# Designing a minibinder for a lanthionine synthetase C-like protein

Target, a lanthionine synthetase C-like protein from Bacteroides fragilis: MDNSFYLEDAEIIKQLFLKSPHLQSNSLYKGKMGIVLFLYEFANLTQNDAFKRFASFLLDLLWEDIEMDSPINLALGLSGIGVGIELLSQRKFIDCNNTSELCFELNNQIMTQNIYRLTDYTFETGLSGIIYYVLIHIKNNRHHSFDKVFLSEIFEKCIQIDQAKLNEISKFYISYYLDYFKGEKNNNLNPQLSHFINKKSVKNLKSMDDMGLYEGIVGYLYLKYFL

Starting binder, 81 residues in three helices and their loops: MRRRRGGMSREEIMELIREVFLEQIRQLAKSRGAEEKLRAYLEVFEDARAEAAEEGDEDDAEFYERLIEKVRSLLEQLEGR

This is the structural model for those sequences.
Amino acid sequence: MDNSFYLEDAEIIKQLFLKSPHLQSNSLYKGKMGIVLFLYEFANLTQNDAFKRFASFLLDLLWEDIEMDSPINLALGLSGIGVGIELLSQRKFIDCNNTSELCFELNNQIMTQNIYRLTDYTFETGLSGIIYYVLIHIKNNRHHSFDKVFLSEIFEKCIQIDQAKLNEISKFYISYYLDYFKGEKNNNLNPQLSHFINKKSVKNLKSMDDMGLYEGIVGYLYLKYFL
Amino acid sequence: MRRRRGGMSREEIMELIREVFLEQIRQLAKSRGAEEKLRAYLEVFEDARAEAAEEGDEDDAEFYERLIEKVRSLLEQLEGR
Repeated sequence: MDNSFYLEDAEIIKQLFLKSPHLQSNSLYKGKMGIVLFLYEFANLTQNDAFKRFASFLLDLLWEDIEMDSPINLALGLSGIGVGIELLSQRKFIDCNNTSELCFELNNQIMTQNIYRLTDYTFETGLSGIIYYVLIHIKNNRHHSFDKVFLSEIFEKCIQIDQAKLNEISKFYISYYLDYFKGEKNNNLNPQLSHFINKKSVKNLKSMDDMGLYEGIVGYLYLKYFL
Repeated sequence: MRRRRGGMSREEIMELIREVFLEQIRQLAKSRGAEEKLRAYLEVFEDARAEAAEEGDEDDAEFYERLIEKVRSLLEQLEGR
């Protein structure tokens, strides 16, 4: 019976609809991908198909605007778009059973990056976020497009990294990849939308200028209605 | 250069927003305590319309006017049962 959103959020929802089509970013954290994922989930929560139709419209804009020369990281780049696609498929928001084909061009672009030159190892903008997408995609697709050379390059990079300098999240995913590649760990990573929200920032949302999932309106709404 | 899909105009987006709120209003009208909930919505929408009118935003004022009309219609139906 309580499928409705709170009346105090009406203006925020209206601003989300008016501003989201004009966002320059398609990213998971700051752009259309995080917003699309939220809107599909919110459509289910509220049983209101207008949210779903708007999500579909934004997703179409995302596909038209995606540029393969974008960054490859999780928060702002192609790895985040890849995670978003995996979530869209996993949650049945799109009619796609084979994300390997859908992500083919995106994966090829990620594989062109010089992994040996990466100096950012963080989850949001560095190597561990790329690893996160790679592992999720491989788990979901037996016949994925990440070739053995690329996977070995990631492994060799992970061996070179001084783990004493890593934060806990980075250390976790880099160690996870090392153990997975050696056959010592099963790949059972499961993405959840809440993992991409800065809960401290969104609890005290002070501005309606950020539409995004990580620190913006969408993250605020997700925390309020789903967590 | 040809796009896969055309954009959505501001008017089309406003129509989706209106549909969001109309569906919310319809769901509230079928819920327990519908009359009290609809009156709360009416008050908020009337305040929003007045603020939009004071700022000279005719499109926003019309948006809320349409919602107000729907809420009032449903309240009349509930009171006339």

The target site includes an N-terminal loop (D2, S4, F5, Y6) and the helical stretch that follows, which presents L7, A10, F17 and L18 alongside charged E11 and K14. Target N48, in a loop, leads into another helical stretch carrying A50, F51, R53, F54 and F57.

All structures here are predictions, and every binding outcome is computed from them, not measured. Each variant is compared with the parent sequence, meaning the best design so far. Mutations always refer to the binder.

## Variant 1

Problem: What does Q27->F/F63->Y, in helices 1 and 3, do to the starting design?

Solution: Predicted affinity decreases, so the parent stays. Binder Q27 hydrogen-bonds to the backbone of target T46 and Q47, which phenylalanine cannot do; the ring rests against target D2 instead. Binder F63 lies against target K14, whereas Y63 finds no steady partner. Either change could be responsible.

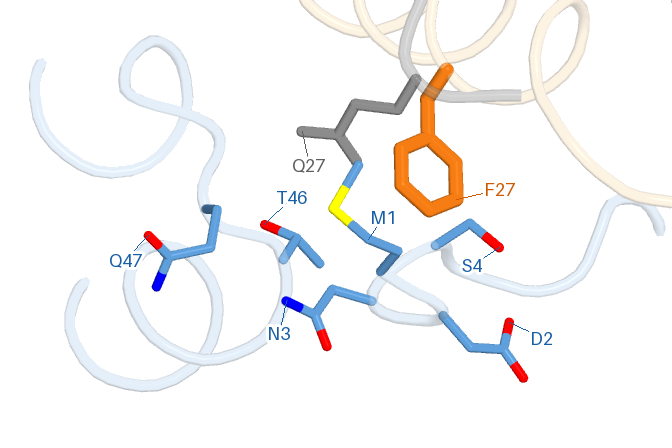
Q27->F with target D2, S4, T46 and Q47; in close-ups the old side chain is gray, the new one orange and target residues blue. In every panel, a dashed line is a polar contact in that particular model; the description keeps to bonds found in a majority of the models.

## Variant 2

Problem: How does the binder respond to R3->Y/S31->P, both in loops?

Solution: The result is a large predicted loss, and the variant is dropped. Neither original residue has a steady target contact, and the variant cannot be placed on the target with confidence. Proline might distort the backbone just after helix 1, but the contacts offer no explanation.

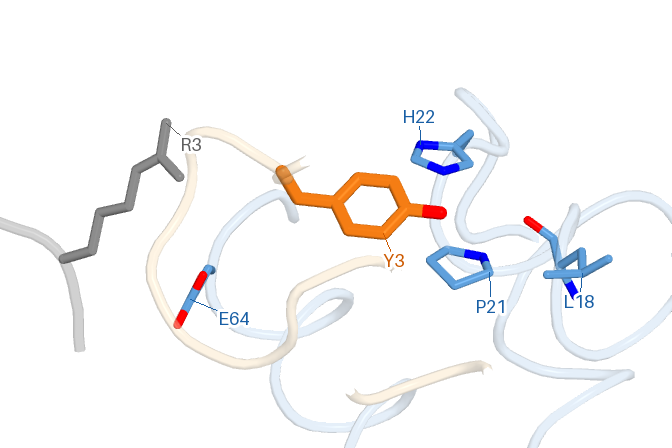
R3->Y, with the variant laid onto the parent's pose, beside target L18, P21, H22 and E64.

## Variant 3

Problem: What follows from D60->S in helix 3?

Solution: Predicted affinity falls, and aspartate is kept. Binder D60 forms a salt bridge with target K14, while serine offers only a neutral hydrogen bond. New nonpolar contacts, such as binder F45 with target L7, do not compensate. Since this mutation stands alone, it suggests that the lysine favors a negatively charged partner.

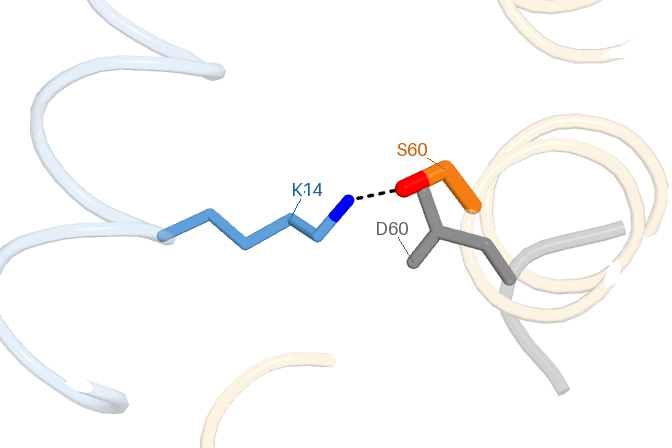
D60->S with target K14.

## Variant 4

Problem: How does F21->L/Y64->F, in helices 1 and 3, compare with the parent?

Solution: It brings a predicted loss and is set aside. Binder F21 spans target F5 and A10, but the smaller leucine reaches only F5. Removing the hydroxyl of binder Y64 removes its hydrogen bond to target E11. Both substitutions look conservative, yet each gives up an interaction.

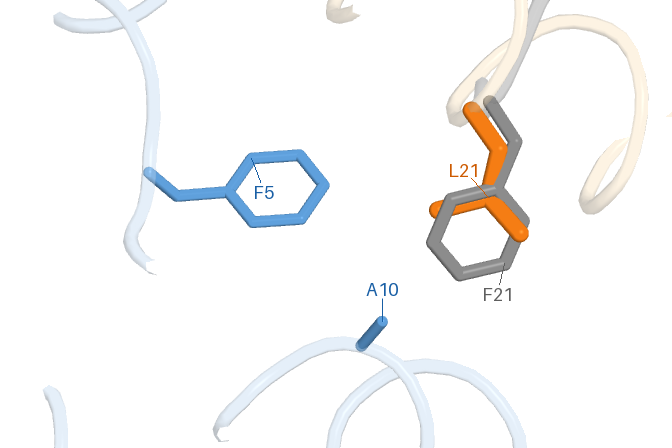
F21->L with target F5 and A10.

## Variant 5

Problem: What is the effect of M8->V/M14->Q, in the opening loop and helix 1?

Solution: Predicted affinity is about the same, and the parent remains. Binder position 8 trades target F57 for H22 and L61, and Q14 loses methionine's contact with target L18. Binder E12, I13 and L16 pick up target F57, while I13 and L16 leave target F17. This end of the interface seems able to rearrange at little cost.

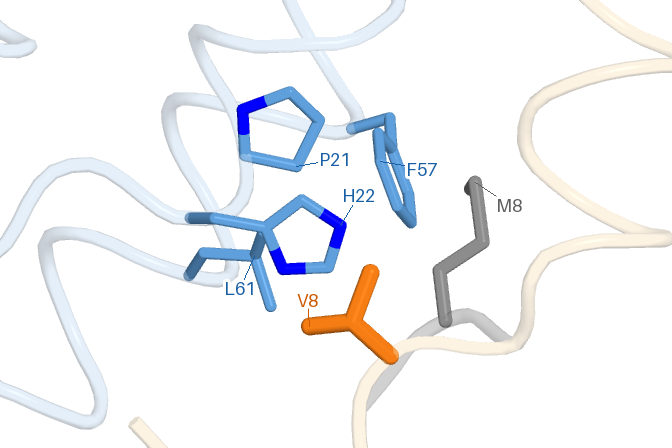
M8->V, with the old binder laid onto the new pose, beside target P21, H22, F57 and L61.

## Variant 6

Problem: Where does Y41->I/Y64->D, in helices 2 and 3, take the design?

Solution: Predicted affinity decreases sharply, so neither mutation is kept. Isoleucine preserves binder Y41's contact with target L7 but cannot hydrogen-bond to the backbone of target F5. Binder D64 only grazes target K14 and gives up the tyrosine's bond to target E11, whose negative charge may also repel it. The cost cannot be divided between the two.

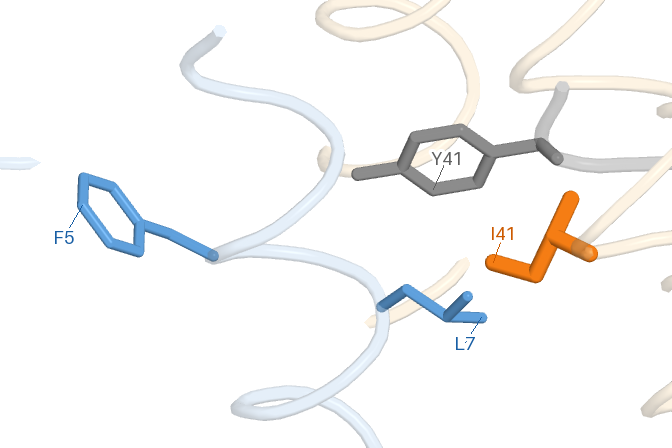
Y41->I with target F5 and L7.

## Variant 7

Problem: What happens with M8->W/Q24->T, in the opening loop and helix 1?

Solution: A predicted loss leaves the parent in place. Tryptophan meets target F57 just as methionine does. Binder T24 still lies against target S4 and F5 but lacks glutamine's hydrogen bond to the F5 backbone. That missing bond is a plausible cause, although the bulky tryptophan may contribute.

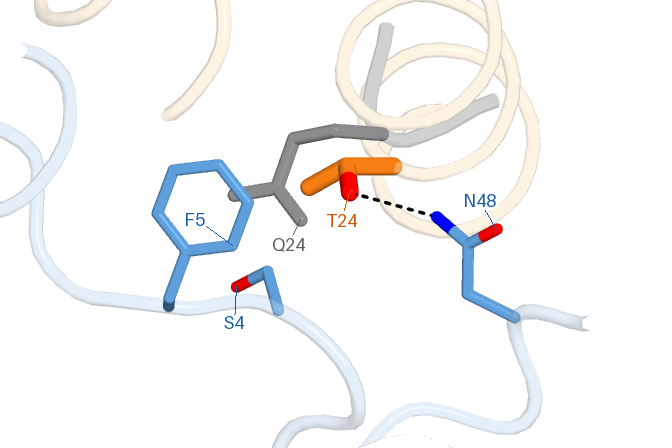
Q24->T with target S4, F5 and N48.

## Variant 8

Problem: How does V20->A/E23->N, both in helix 1, fare?

Solution: Predicted affinity increases, and this becomes the parent sequence. Binder A20 keeps the backbone hydrogen bond to target N48 and the contact with target F51, giving up valine's contacts with target F5, F17 and A50. Binder N23 adds a hydrogen bond to target N48, which glutamate merely leans on. Smaller side chains may let the helix settle better, though neither mutation is tested alone.

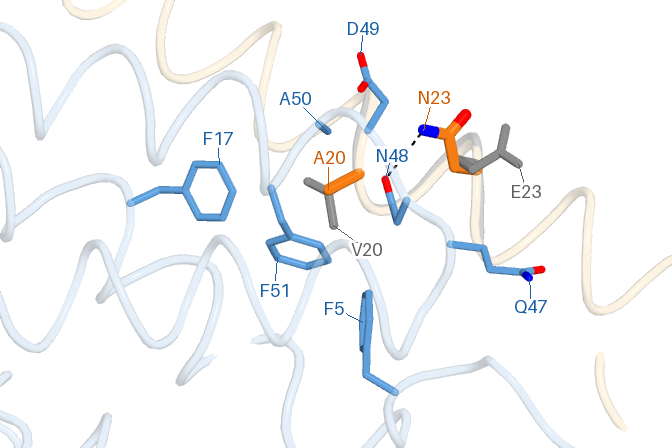
V20->A/E23->N with target F5, F17, N48, A50 and F51.

## Variant 9

Problem: What does Q24->N, one methylene shorter, do in helix 1?

Solution: It gives a predicted gain and joins the parent sequence. Like glutamine, asparagine contacts target S4 and F5 and hydrogen-bonds to the F5 backbone. Binder L28 now reaches target S4 as well. The shorter amide may hold the same bond with less flexibility while drawing the helix toward the target's loop.

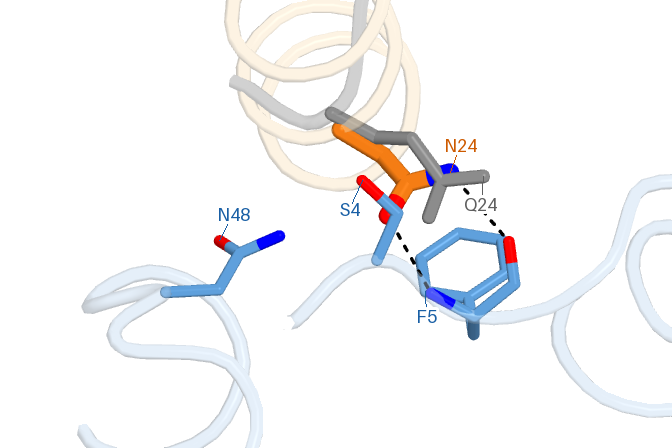
Q24->N with target S4, F5 and N48.

## Variant 10

Problem: What comes of G6->R/L16->R, in the opening loop and helix 1?

Solution: Predicted affinity drops steeply, and the variant is discarded. Binder L16 nestles among target F17, A50, R53 and F54, whereas arginine only brushes A50 and R53. Binder R6 loses glycine's faint contact with target F57 and D60. The pose shifts, breaking the salt bridge from binder E19 to target R53 and the bond from binder N23 to target N48. A positive charge in a largely nonpolar patch, beside another arginine, is the likelier cause.

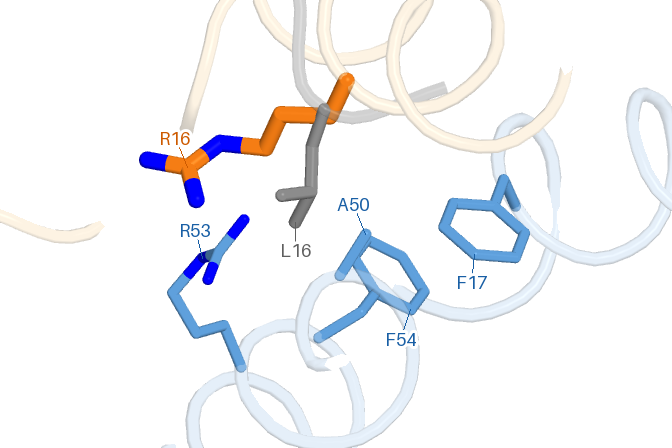
L16->R with target F17, A50, R53 and F54.

## Variant 11

Problem: How does the design respond to G6->N/A40->E, in the opening loop and helix 2?

Solution: There is no clear predicted change, so the parent stands. Binder N6 stays marginal, skimming target F57, while E40 meets target L7 more fully than alanine does. Binder L28 loses target S4, and binder Y64 loses its bond to target E11. Either these changes offset one another or that bond is not essential.

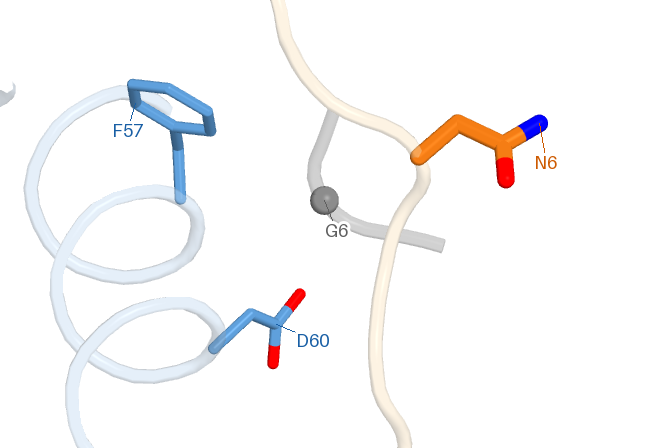
G6->N with target F57 and D60.

## Variant 12

Problem: What is the outcome of N24->S/S31->R, in helix 1 and the following loop?

Solution: The predicted loss is large, and the parent is retained. Binder S24 still touches target F5 but loses the backbone hydrogen bond and target S4, which binder L28 also leaves. Position 31 remains peripheral, exchanging a light touch on target D2 for one on S4. As with threonine, a short hydroxyl side chain seems a poor substitute for the amide at 24.

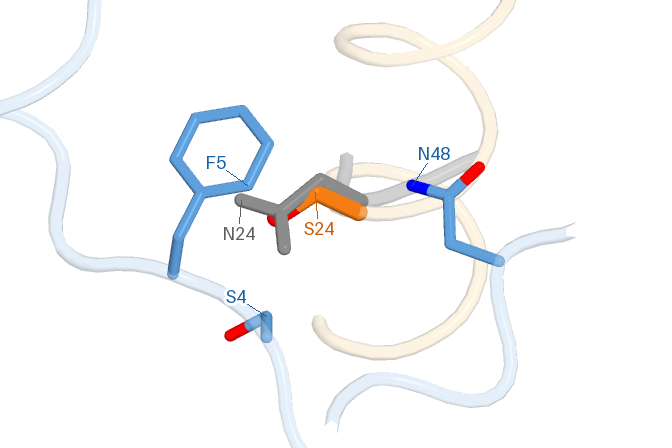
N24->S with target S4, F5 and N48.

## Variant 13

Problem: What does L16->I/N23->E do within helix 1?

Solution: Predicted affinity holds roughly level, and the parent is unchanged. Binder I16 covers the same target residues as leucine: F17, A50, R53 and F54. Restoring glutamate at 23 keeps the contact with target N48 but removes the hydrogen bond. That bond therefore looks dispensable, unless isoleucine masks its loss.

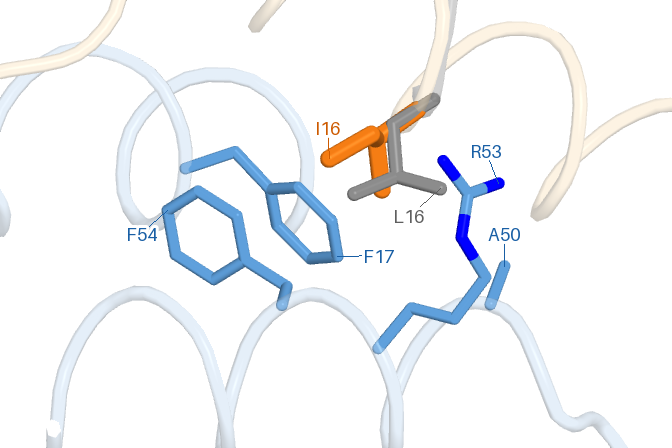
L16->I with target F17, A50, R53 and F54.

## Variant 14

Problem: How does N24->S/V44->M, in helices 1 and 2, compare?

Solution: Predicted affinity decreases, and the variant is not adopted. Binder M44 adds target A10 to valine's contact with target L7, but S24 again loses target S4 and the bond to the F5 backbone. Serine is common to variants 12 and 14, which points to position 24; the accompanying mutations may account for the different sizes of loss.

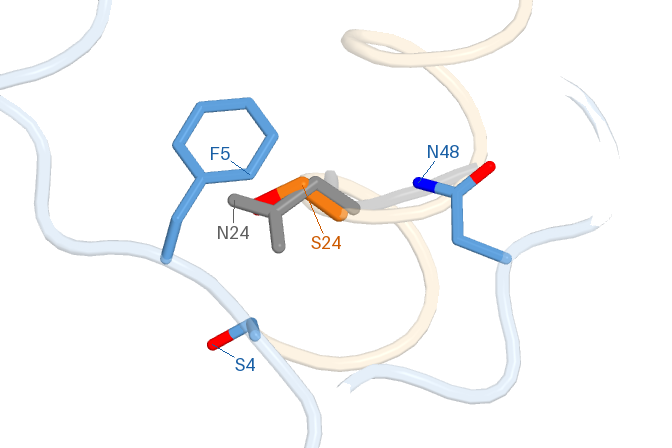
N24->S with target S4, F5 and N48.

## Variant 15

Problem: What follows from I17->A in helix 1?

Solution: The prediction is essentially unchanged, so the parent keeps isoleucine. Binder I17 contacts target K14, F17 and L18, while alanine retains only F17. Neighbors appear to make up the difference: binder M14 meets target L18, A20 meets target F17, and F21 meets target I13.

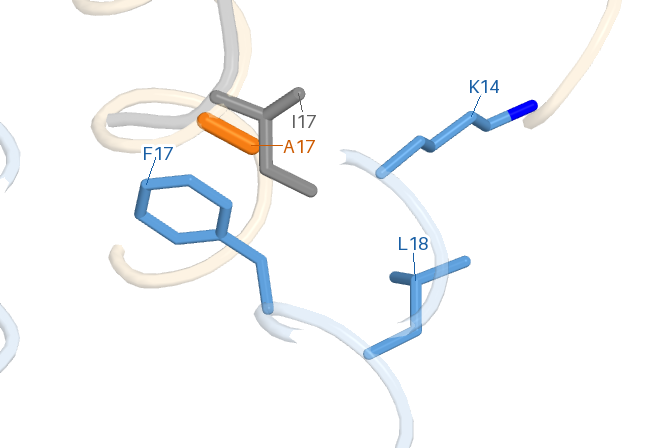
I17->A with target K14, F17 and L18.

## Variant 16

Problem: What happens with I17->A/L28->V, both in helix 1?

Solution: The pair yields a predicted gain and becomes the parent sequence. Binder A17 again keeps only target F17, and V28 has a fainter contact with target S4 than leucine has. Binder A20 gains target F17, and binder F21 gains target I13 and K14. Because I17->A alone is neutral, L28->V appears to make the difference, at least alongside alanine. Its own contact does not explain why, though less bulk may let the helix seat better.

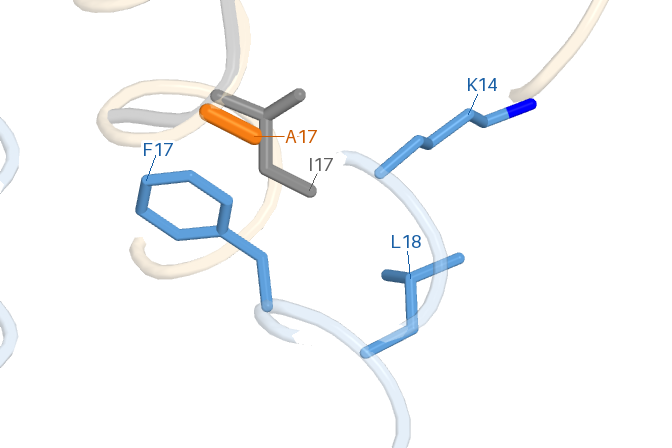
I17->A with target K14, F17 and L18.

## What the target wants

The best design comes from variant 16 and carries I17->A/V20->A/E23->N/Q24->N/L28->V. It has a confidently modelled interface and a large predicted gain over the start.

Final sequence: MRRRRGGMSREEIMELAREAFLNNIRQVAKSRGAEEKLRAYLEVFEDARAEAAEEGDEDDAEFYERLIEKVRSLLEQLEGR

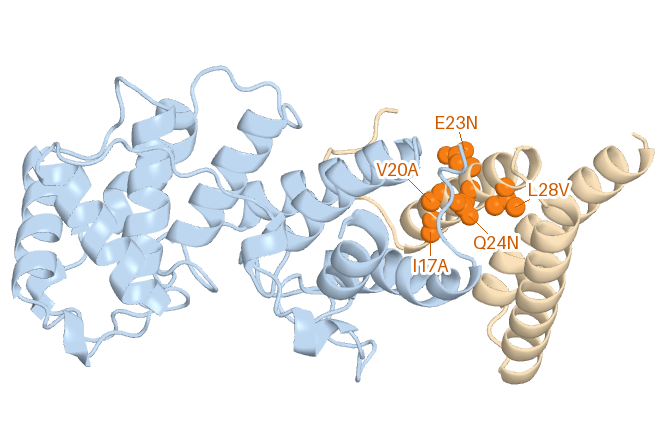
The final complex, with the target pale blue, the binder pale orange and side chains that differ from the start as orange spheres.

The predictions favor a compact face on binder helix 1, where all the retained mutations shorten a side chain. Alanines at 17 and 20 lie against target F17, with valine further along at 28. Bulk remains useful elsewhere: leucine or isoleucine at 16 for the patch around target F17 and F54, and phenylalanine at 21 across target F5, A10, I13 and K14.

Among polar contacts, the predictions favor asparagine at binder 24 and tyrosine at 41, both bonding to the backbone of target F5, and aspartate at binder 60 opposite target K14. Binder E19 pairs with target R53, N23 bonds to target N48, and F63 and Y64 cover the area around target K14 and E11. Binder positions 8, 14 and 40 appear more tolerant.

The clearest things to avoid are losing the charge at binder 60 and placing serine or threonine at 24. Arginine at 16, proline at 31 and replacement of Q27, F63 or the interface tyrosines also accompany predicted losses, though only in paired mutations.